Changing a minibinder against a FAS1-like dehydratase domain

The target is a FAS1-like dehydratase domain-containing protein from Chloroflexota.

Target sequence: MNNSLTQDQPGKIYGPYDVSVSKSQSDEYCRIFGISPRRSLPPLIYVAFALTKLINELGIISKDFETIHGGQEVKWHKPVTPGEKITAKCKLKSNIERKKIRFASITVEYISGNDTIGKSTTVIIIKQG

Starting binder: EYYYRLRFAIRLRQEGDKLEAEVLSAEAEVESEDEDDDEAEAIKNKKKRKAFLKAFNGFILRQ

Structure prediction before any mutation:
Amino acid sequence: MNNSLTQDQPGKIYGPYDVSVSKSQSDEYCRIFGISPRRSLPPLIYVAFALTKLINELGIISKDFETIHGGQEVKWHKPVTPGEKITAKCKLKSNIERKKIRFASITVEYISGNDTIGKSTTVIIIKQG
Amino acid sequence: EYYYRLRFAIRLRQEGDKLEAEVLSAEAEVESEDEDDDEAEAIKNKKKRKAFLKAFNGFILRQ
């Protein structure tokens, strides 16, 4: 089995990931989701890019088990423009298994230069058959 | 200036060669202080919420 969180302990760091958004990526996102253009990017685009990187690193999408995105908290502090370099540092907050169901919570810190510009918390649920 | 607290269940699964998102439940609690936040508006609207969350998670899977 791929590493699907079963060996990871709270405090483990994933990334950091480059989650910078280009103008064309921003335009595509806004078109898909019907978002009016603004000076700052919609914060959920960064959450999406970070989750893509995280999910791929964890290898948690598989035919062998069921994976559920079970919650998302986002707190965003500063506006961001397309092209600004943003990294995402992920930390495993909790990782509990009960009756073959794993509940994991991962916090993400979004960083521009020396500033934390946003944070999110992602809940992943894995049902092992 | 943005704050989202979402409670949902979106199945992320492999269907053949494709990755798919399926909305199982979408009981969202959203707190946004930006009146022009289109994403918050889509999530707050019960008619749009499931479609938004499905598309959002699909976007994640296809990046």

All structures and binding effects here are computed, and it would take experiments to confirm them.

Trial 1. The starting binder is the first template. Its A55, in helix 2, rests against target F33. In the model, does A55→R tighten or loosen the complex?

Prediction: Neither, so the template stays. Arginine keeps F33, reaches target I32 and hydrogen-bonds to its backbone, but the added contacts bring no clear benefit.

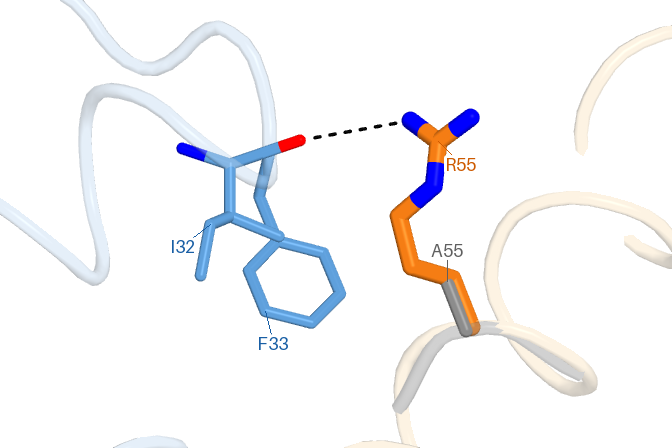
A55→R beside target I32 and F33, with the old side chain gray, the new one orange and target residues blue. Here and below, any dashes link polar atoms that lie close in one sampled model; the text goes by what most predictions agree on, which may be fewer bonds.

Trial 2. Binder Q14 touches target K63, N57 hydrogen-bonds to target H69, and I60 meets target A48, L51 and T52. Is Q14→F + N57→L + I60→L favourable or unfavourable for binding?

Prediction: Strongly unfavourable. F14 spreads over target I61, S62 and K63, and L60 keeps the old contacts, but L57 only grazes H69. Binder L12 also loses H69. Poorer contact around this histidine may matter, though no single change can be blamed.

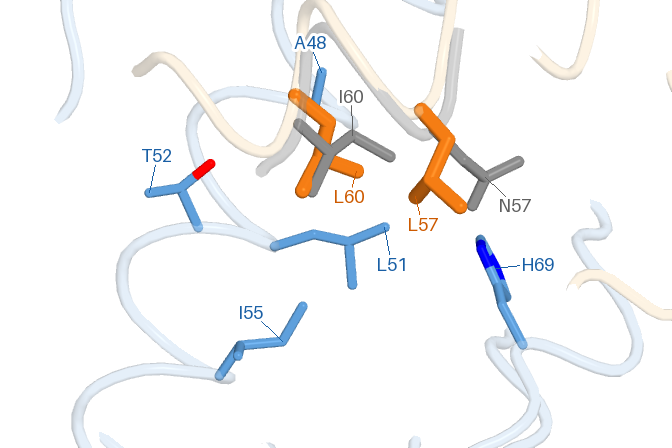
I60→L and N57→L with target A48, L51, T52, I55 and H69.

Trial 3. In binder strand 1, E1 brushes target W76 and H77, L6 pairs backbone to backbone with target Q72, and A9 brushes target I68 and H69. Does E1→L + L6→P + A9→D affect binding?

Prediction: It seems to: binding weakens. L1 gains contact with target H77 and D9 with target I68, but the backbone bond to Q72 disappears. Proline has no amide hydrogen and suits paired strands poorly, making it the likeliest cause among the three.

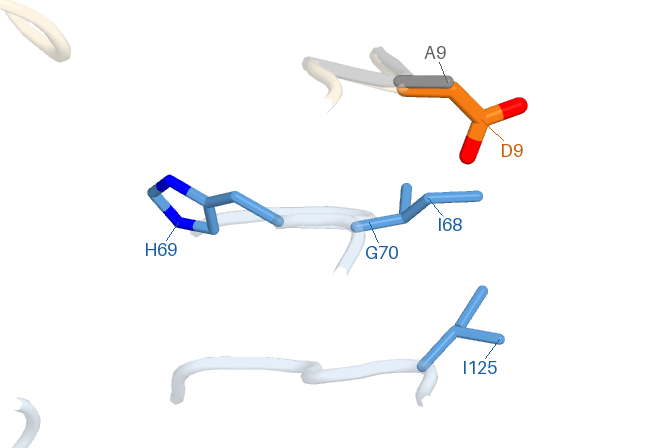
A9→D with target I68, H69, G70 and I125.

Trial 4. Binder Y2 lies against target P43 and W76, L6 against target Q72, and F8 across target H69 to Q72. Does Y2→L + L6→E + F8→S retain, exceed or fall short of the template's binding?

Prediction: It roughly retains it, and the template stays. L2 loses its packing against W76 and S8 makes only faint contact, yet positions 2 and 6 keep their backbone bonds. The strand pairing may be what holds, or gains and losses may cancel.

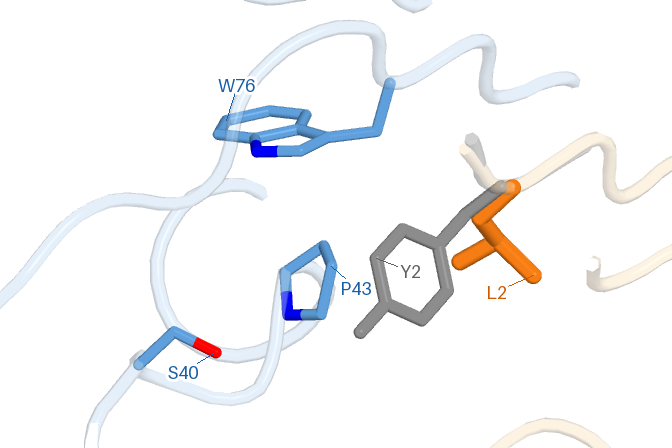
Y2→L with target S40, P43 and W76.

Trial 5. Binder F8 covers target H69 to Q72, A42 makes no lasting contact, and N57 hydrogen-bonds to target H69. In the model, does F8→S + A42→L + N57→F tighten or loosen the complex?

Prediction: It tightens it, and this design becomes the template. S8 hydrogen-bonds to target H69 and G71 and pairs with the backbone of target G70. L42 reaches target I35, and F57 lies against H69. A small hydroxyl side chain plausibly suits the backbone exposed by the glycines. However, serine formed no such bonds in trial 4, so its surroundings seem to matter, and this trial cannot divide the credit.

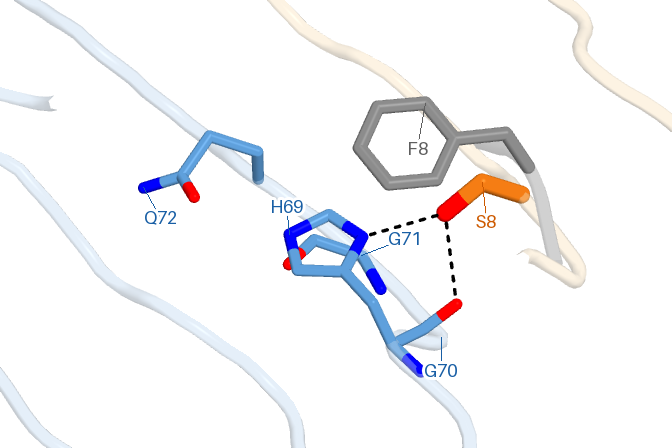
F8→S with target H69, G70, G71 and Q72.

Trial 6. Binder F59 sits among target Y29, I32, F33, A48 and F49. Is F59→Q favourable or unfavourable for binding?

Prediction: Unfavourable. Glutamine only skims target I32 and F33, and binder I60 loses its backbone bond to target T52. A flexible polar side chain is probably a poor substitute for a ring in this largely hydrophobic patch.

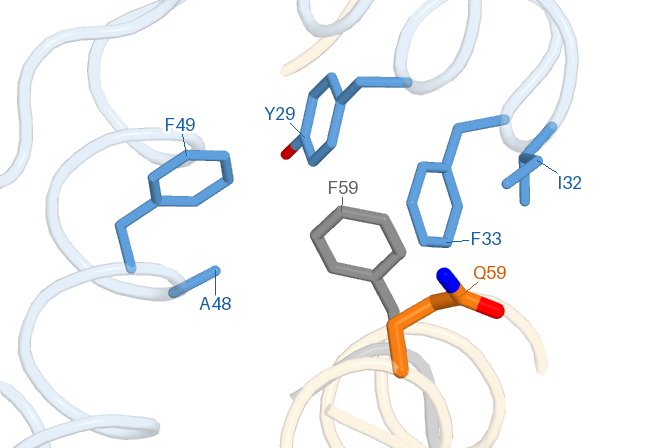
F59→Q with target Y29, I32, F33, A48 and F49.

Trial 7. Binder L12 touches target I61 and pairs with the backbone of target T67. Does L12→S affect binding?

Prediction: It seems to: binding weakens sharply. Serine keeps the pairing and adds a hydrogen bond to T67, but loses I61. Binder S8 also loses its bonds to the backbone of target H69 and G71. Leucine's nonpolar bulk may help seat this whole stretch of strand.

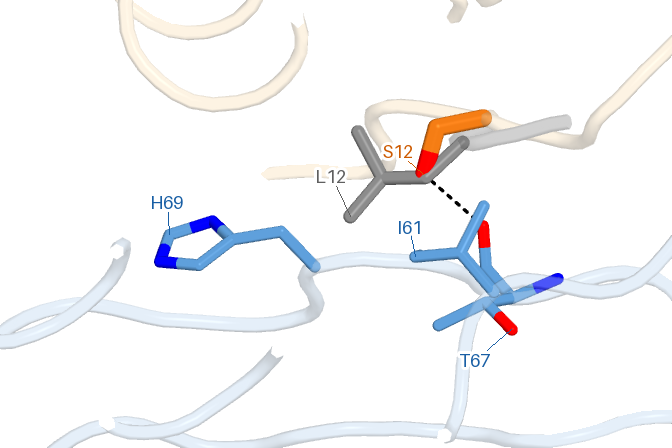
L12→S with target I61, T67 and H69.

Trial 8. Binder D34 forms a salt bridge with target R38. Binder E39 hydrogen-bonds to target Y29 and the L44 backbone while touching I35, P42 and L44, and binder Q63 meets target F49 and T52. Does D34→L + E39→D + Q63→H retain, exceed or fall short of the template's binding?

Prediction: It falls short. L34 gives up the salt bridge, and H63 makes only glancing contact. The shorter D39 keeps the hydrogen bonds but no longer reaches target I35 or P42. Any of these losses could contribute.

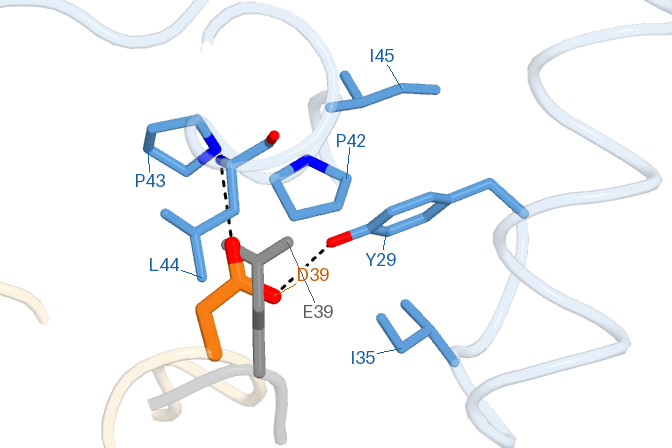
E39→D with target Y29, I35, P42, P43, L44 and I45.

Trial 9. Binder Y3 hydrogen-bonds to target E73 and touches K75, I10 pairs with the backbone of target H69, and E39 bonds to target Y29 and L44. In the model, does Y3→N + I10→N + E39→M tighten or loosen the complex?

Prediction: It loosens it greatly. The binder cannot be placed reliably, so there are no new contacts to read. As a chemical inference, asparagine favours strands less than tyrosine or isoleucine does, and methionine cannot reproduce glutamate's hydrogen bonds.

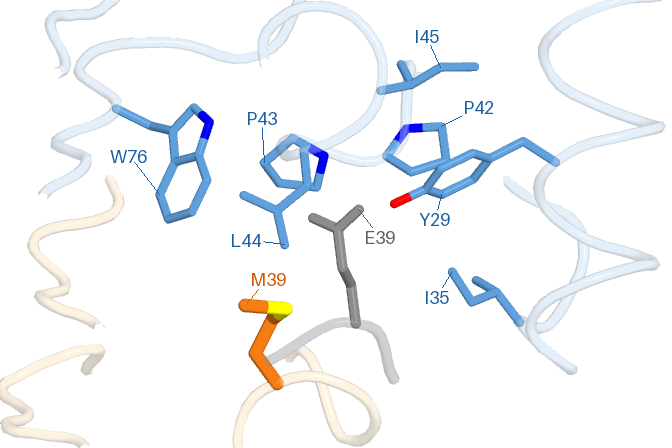
E39→M with target Y29, I35, P42, P43, L44, I45 and W76.

Trial 10. Binder I10 and L12 pair with target H69 and T67, respectively. Binder L12 also touches target I61, while binder L61 brushes target I55 and I61. Is I10→Y + L12→I + L61→I favourable or unfavourable for binding?

Prediction: Strongly unfavourable. Y10 adds contact with H69 and I12 keeps leucine's partners, but binder position 61 drifts out of touch. Binder S8 loses its bonds to the target backbone from H69 to G71, suggesting that the new shapes together disturb the strand's fit.

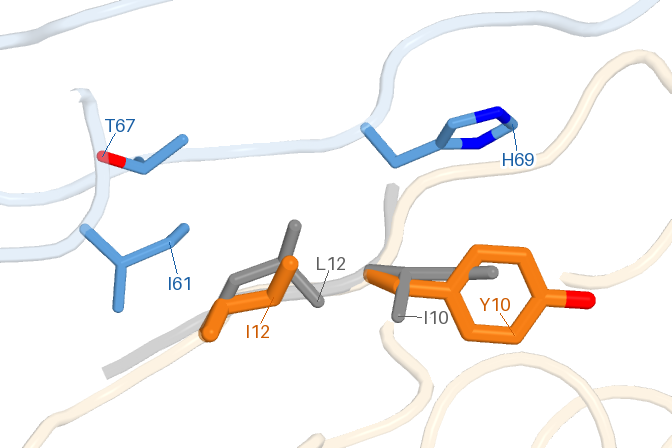
L12→I and I10→Y with target I61, T67 and H69.

Trial 11. Binder S8 hydrogen-bonds to target H69, G70 and G71. Does S8→F, which restores the starting residue, affect binding?

Prediction: It seems to: binding weakens sharply. The ring lies against target H69, G71 and Q72, but those hydrogen bonds vanish. This isolates serine as an important part of the template, at least with binder L42 and F57 present.

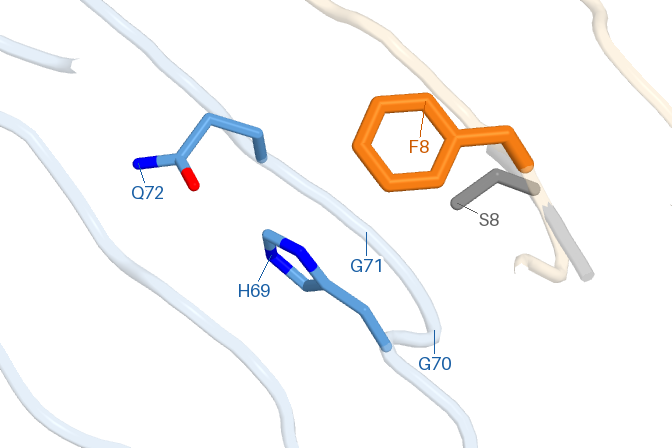
S8→F with target H69, G70, G71 and Q72.

Trial 12. Binder S8 again starts out bonded to target H69, G70 and G71. Does S8→K retain, exceed or fall short of the template's binding?

Prediction: It falls far short. Lysine still bonds to the backbone of H69 and G70, but not G71. Further along, binder I10 loses its pairing with target H69, R11 its salt bridge to target E66, and L12 its contact with target I61. Given phenylalanine's result too, the site probably needs a small side chain as well as a polar one.

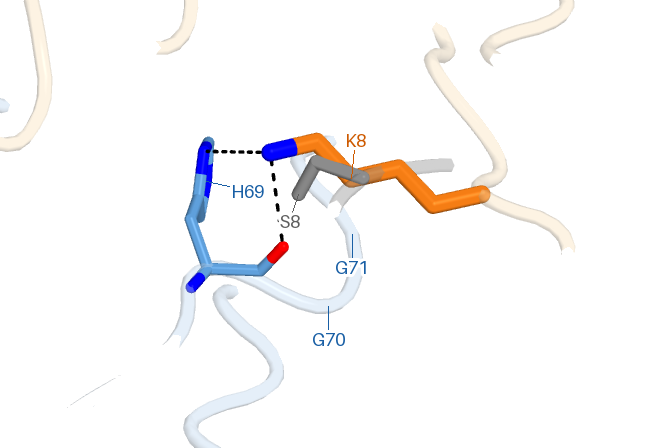
S8→K with target H69, G70 and G71.

Trial 13. Binder L12 rests on target I61 and pairs with target T67. In the model, does L12→Y tighten or loosen the complex?

Prediction: It loosens it. Tyrosine keeps both partners and adds a hydrogen bond to target H69, but binder S8 loses its bonds to H69 and G70. Since serine at position 12 also unsettles S8, leucine's intermediate size seems to fit best.

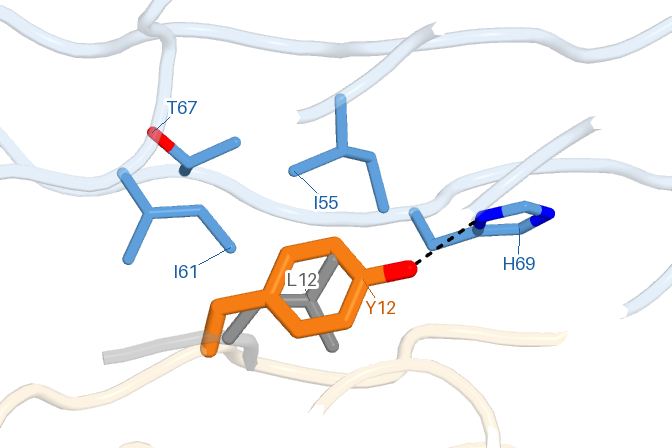
L12→Y with target I55, I61, T67 and H69.

Trial 14. Binder I10 meets target H69 through a backbone hydrogen bond. Is I10→N favourable or unfavourable for binding?

Prediction: Unfavourable. That bond survives, but binder S8 loses its bonds to target H69 and G70. Branched isoleucine may hold the strand in a shape that serine needs. The setback is smaller than in trial 9, so the other changes there probably added harm.

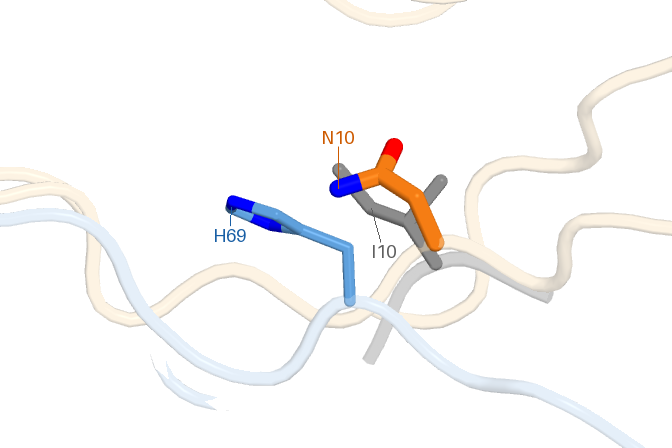
I10→N with target H69.

Trial 15. Binder F52, in helix 2, touches target F33 and L44. Does F52→L affect binding?

Prediction: It seems to: binding weakens. Leucine keeps F33 but loses L44, and binder E39 loses its bond to the L44 backbone. Being hydrophobic is apparently not enough here without the ring's reach.

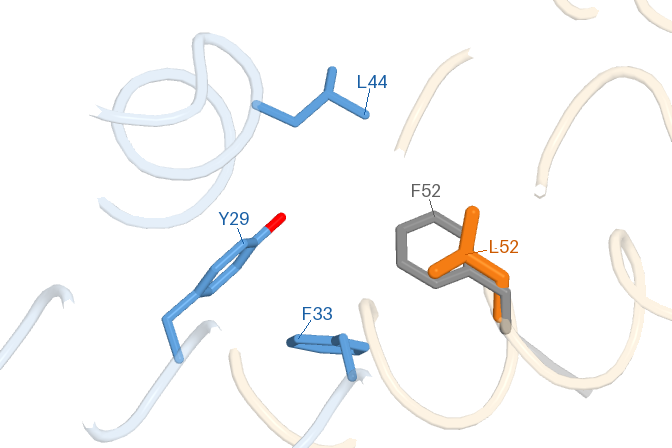
F52→L with target Y29, F33 and L44.

Trial 16. Binder L19, in strand 2, touches target I61. Does L19→K retain, exceed or fall short of the template's binding?

Prediction: It exceeds it, and the change is kept. Lysine still touches target I61, presumably through its hydrocarbon stem. Binder Q14 gains contact with target K63, and binder L61 with target I61. Both contacts also appear in poorer variants, so they do not really explain the gain.

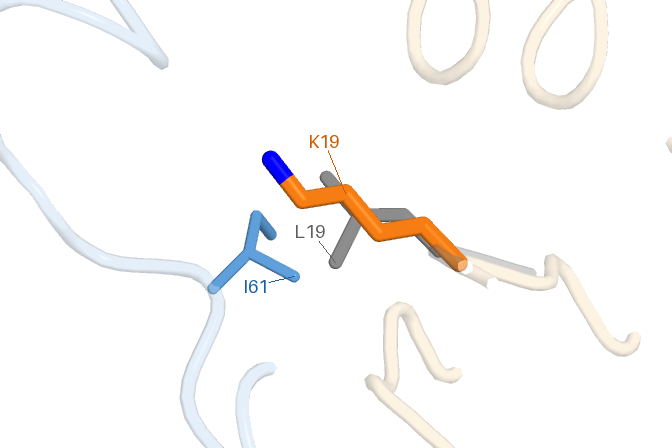
L19→K with target I61.

The best design comes from trial 16. It carries F8→S + L19→K + A42→L + N57→F and is predicted to bind far better than the starting binder.

Final binder: EYYYRLRSAIRLRQEGDKKEAEVLSAEAEVESEDEDDDEAELIKNKKKRKAFLKAFFGFILRQ

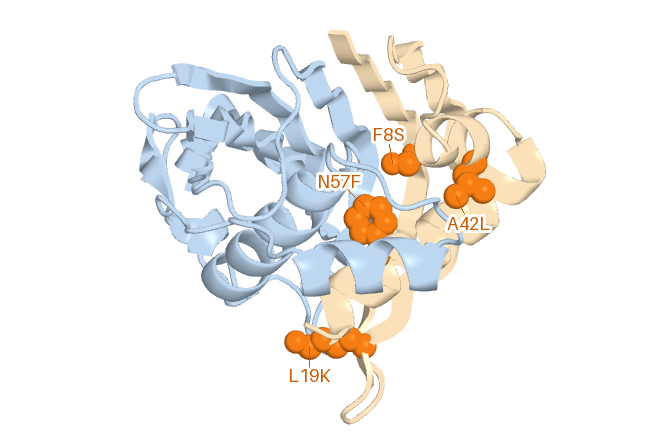
The whole final complex, with the target pale blue, the binder pale orange and the side chains that differ from the start as orange spheres.

The predictions favour a binder whose first strand pairs along target T67 to W76, using the backbone at binder positions 1, 2, 4, 6, 8, 10 and 12. Opposite the target's glycines, they favour serine at position 8, supported by strand-friendly isoleucine at 10 and leucine at 12 against target I61. Lysine is preferred to leucine at binder position 19.

On the target's hydrophobic helical surface, they favour phenylalanine at binder positions 52 and 59, reaching target F33 and L44 and the patch around Y29, I32 and F49. Binder F56 and I60 also lie on this surface. Keeping the acidic binder D34 and E39, which meet target R38 and Y29, looks sensible, although neither was changed alone. Binder L42 and F57 likewise lack separate tests.

The predictions argue against long or bulky side chains at binder position 8, asparagine at 10, serine or tyrosine at 12, smaller or polar replacements for the helix 2 rings, and probably proline in the paired strand. Above all, they disfavour gaining a local contact at the cost of serine 8's hydrogen bonds to the target.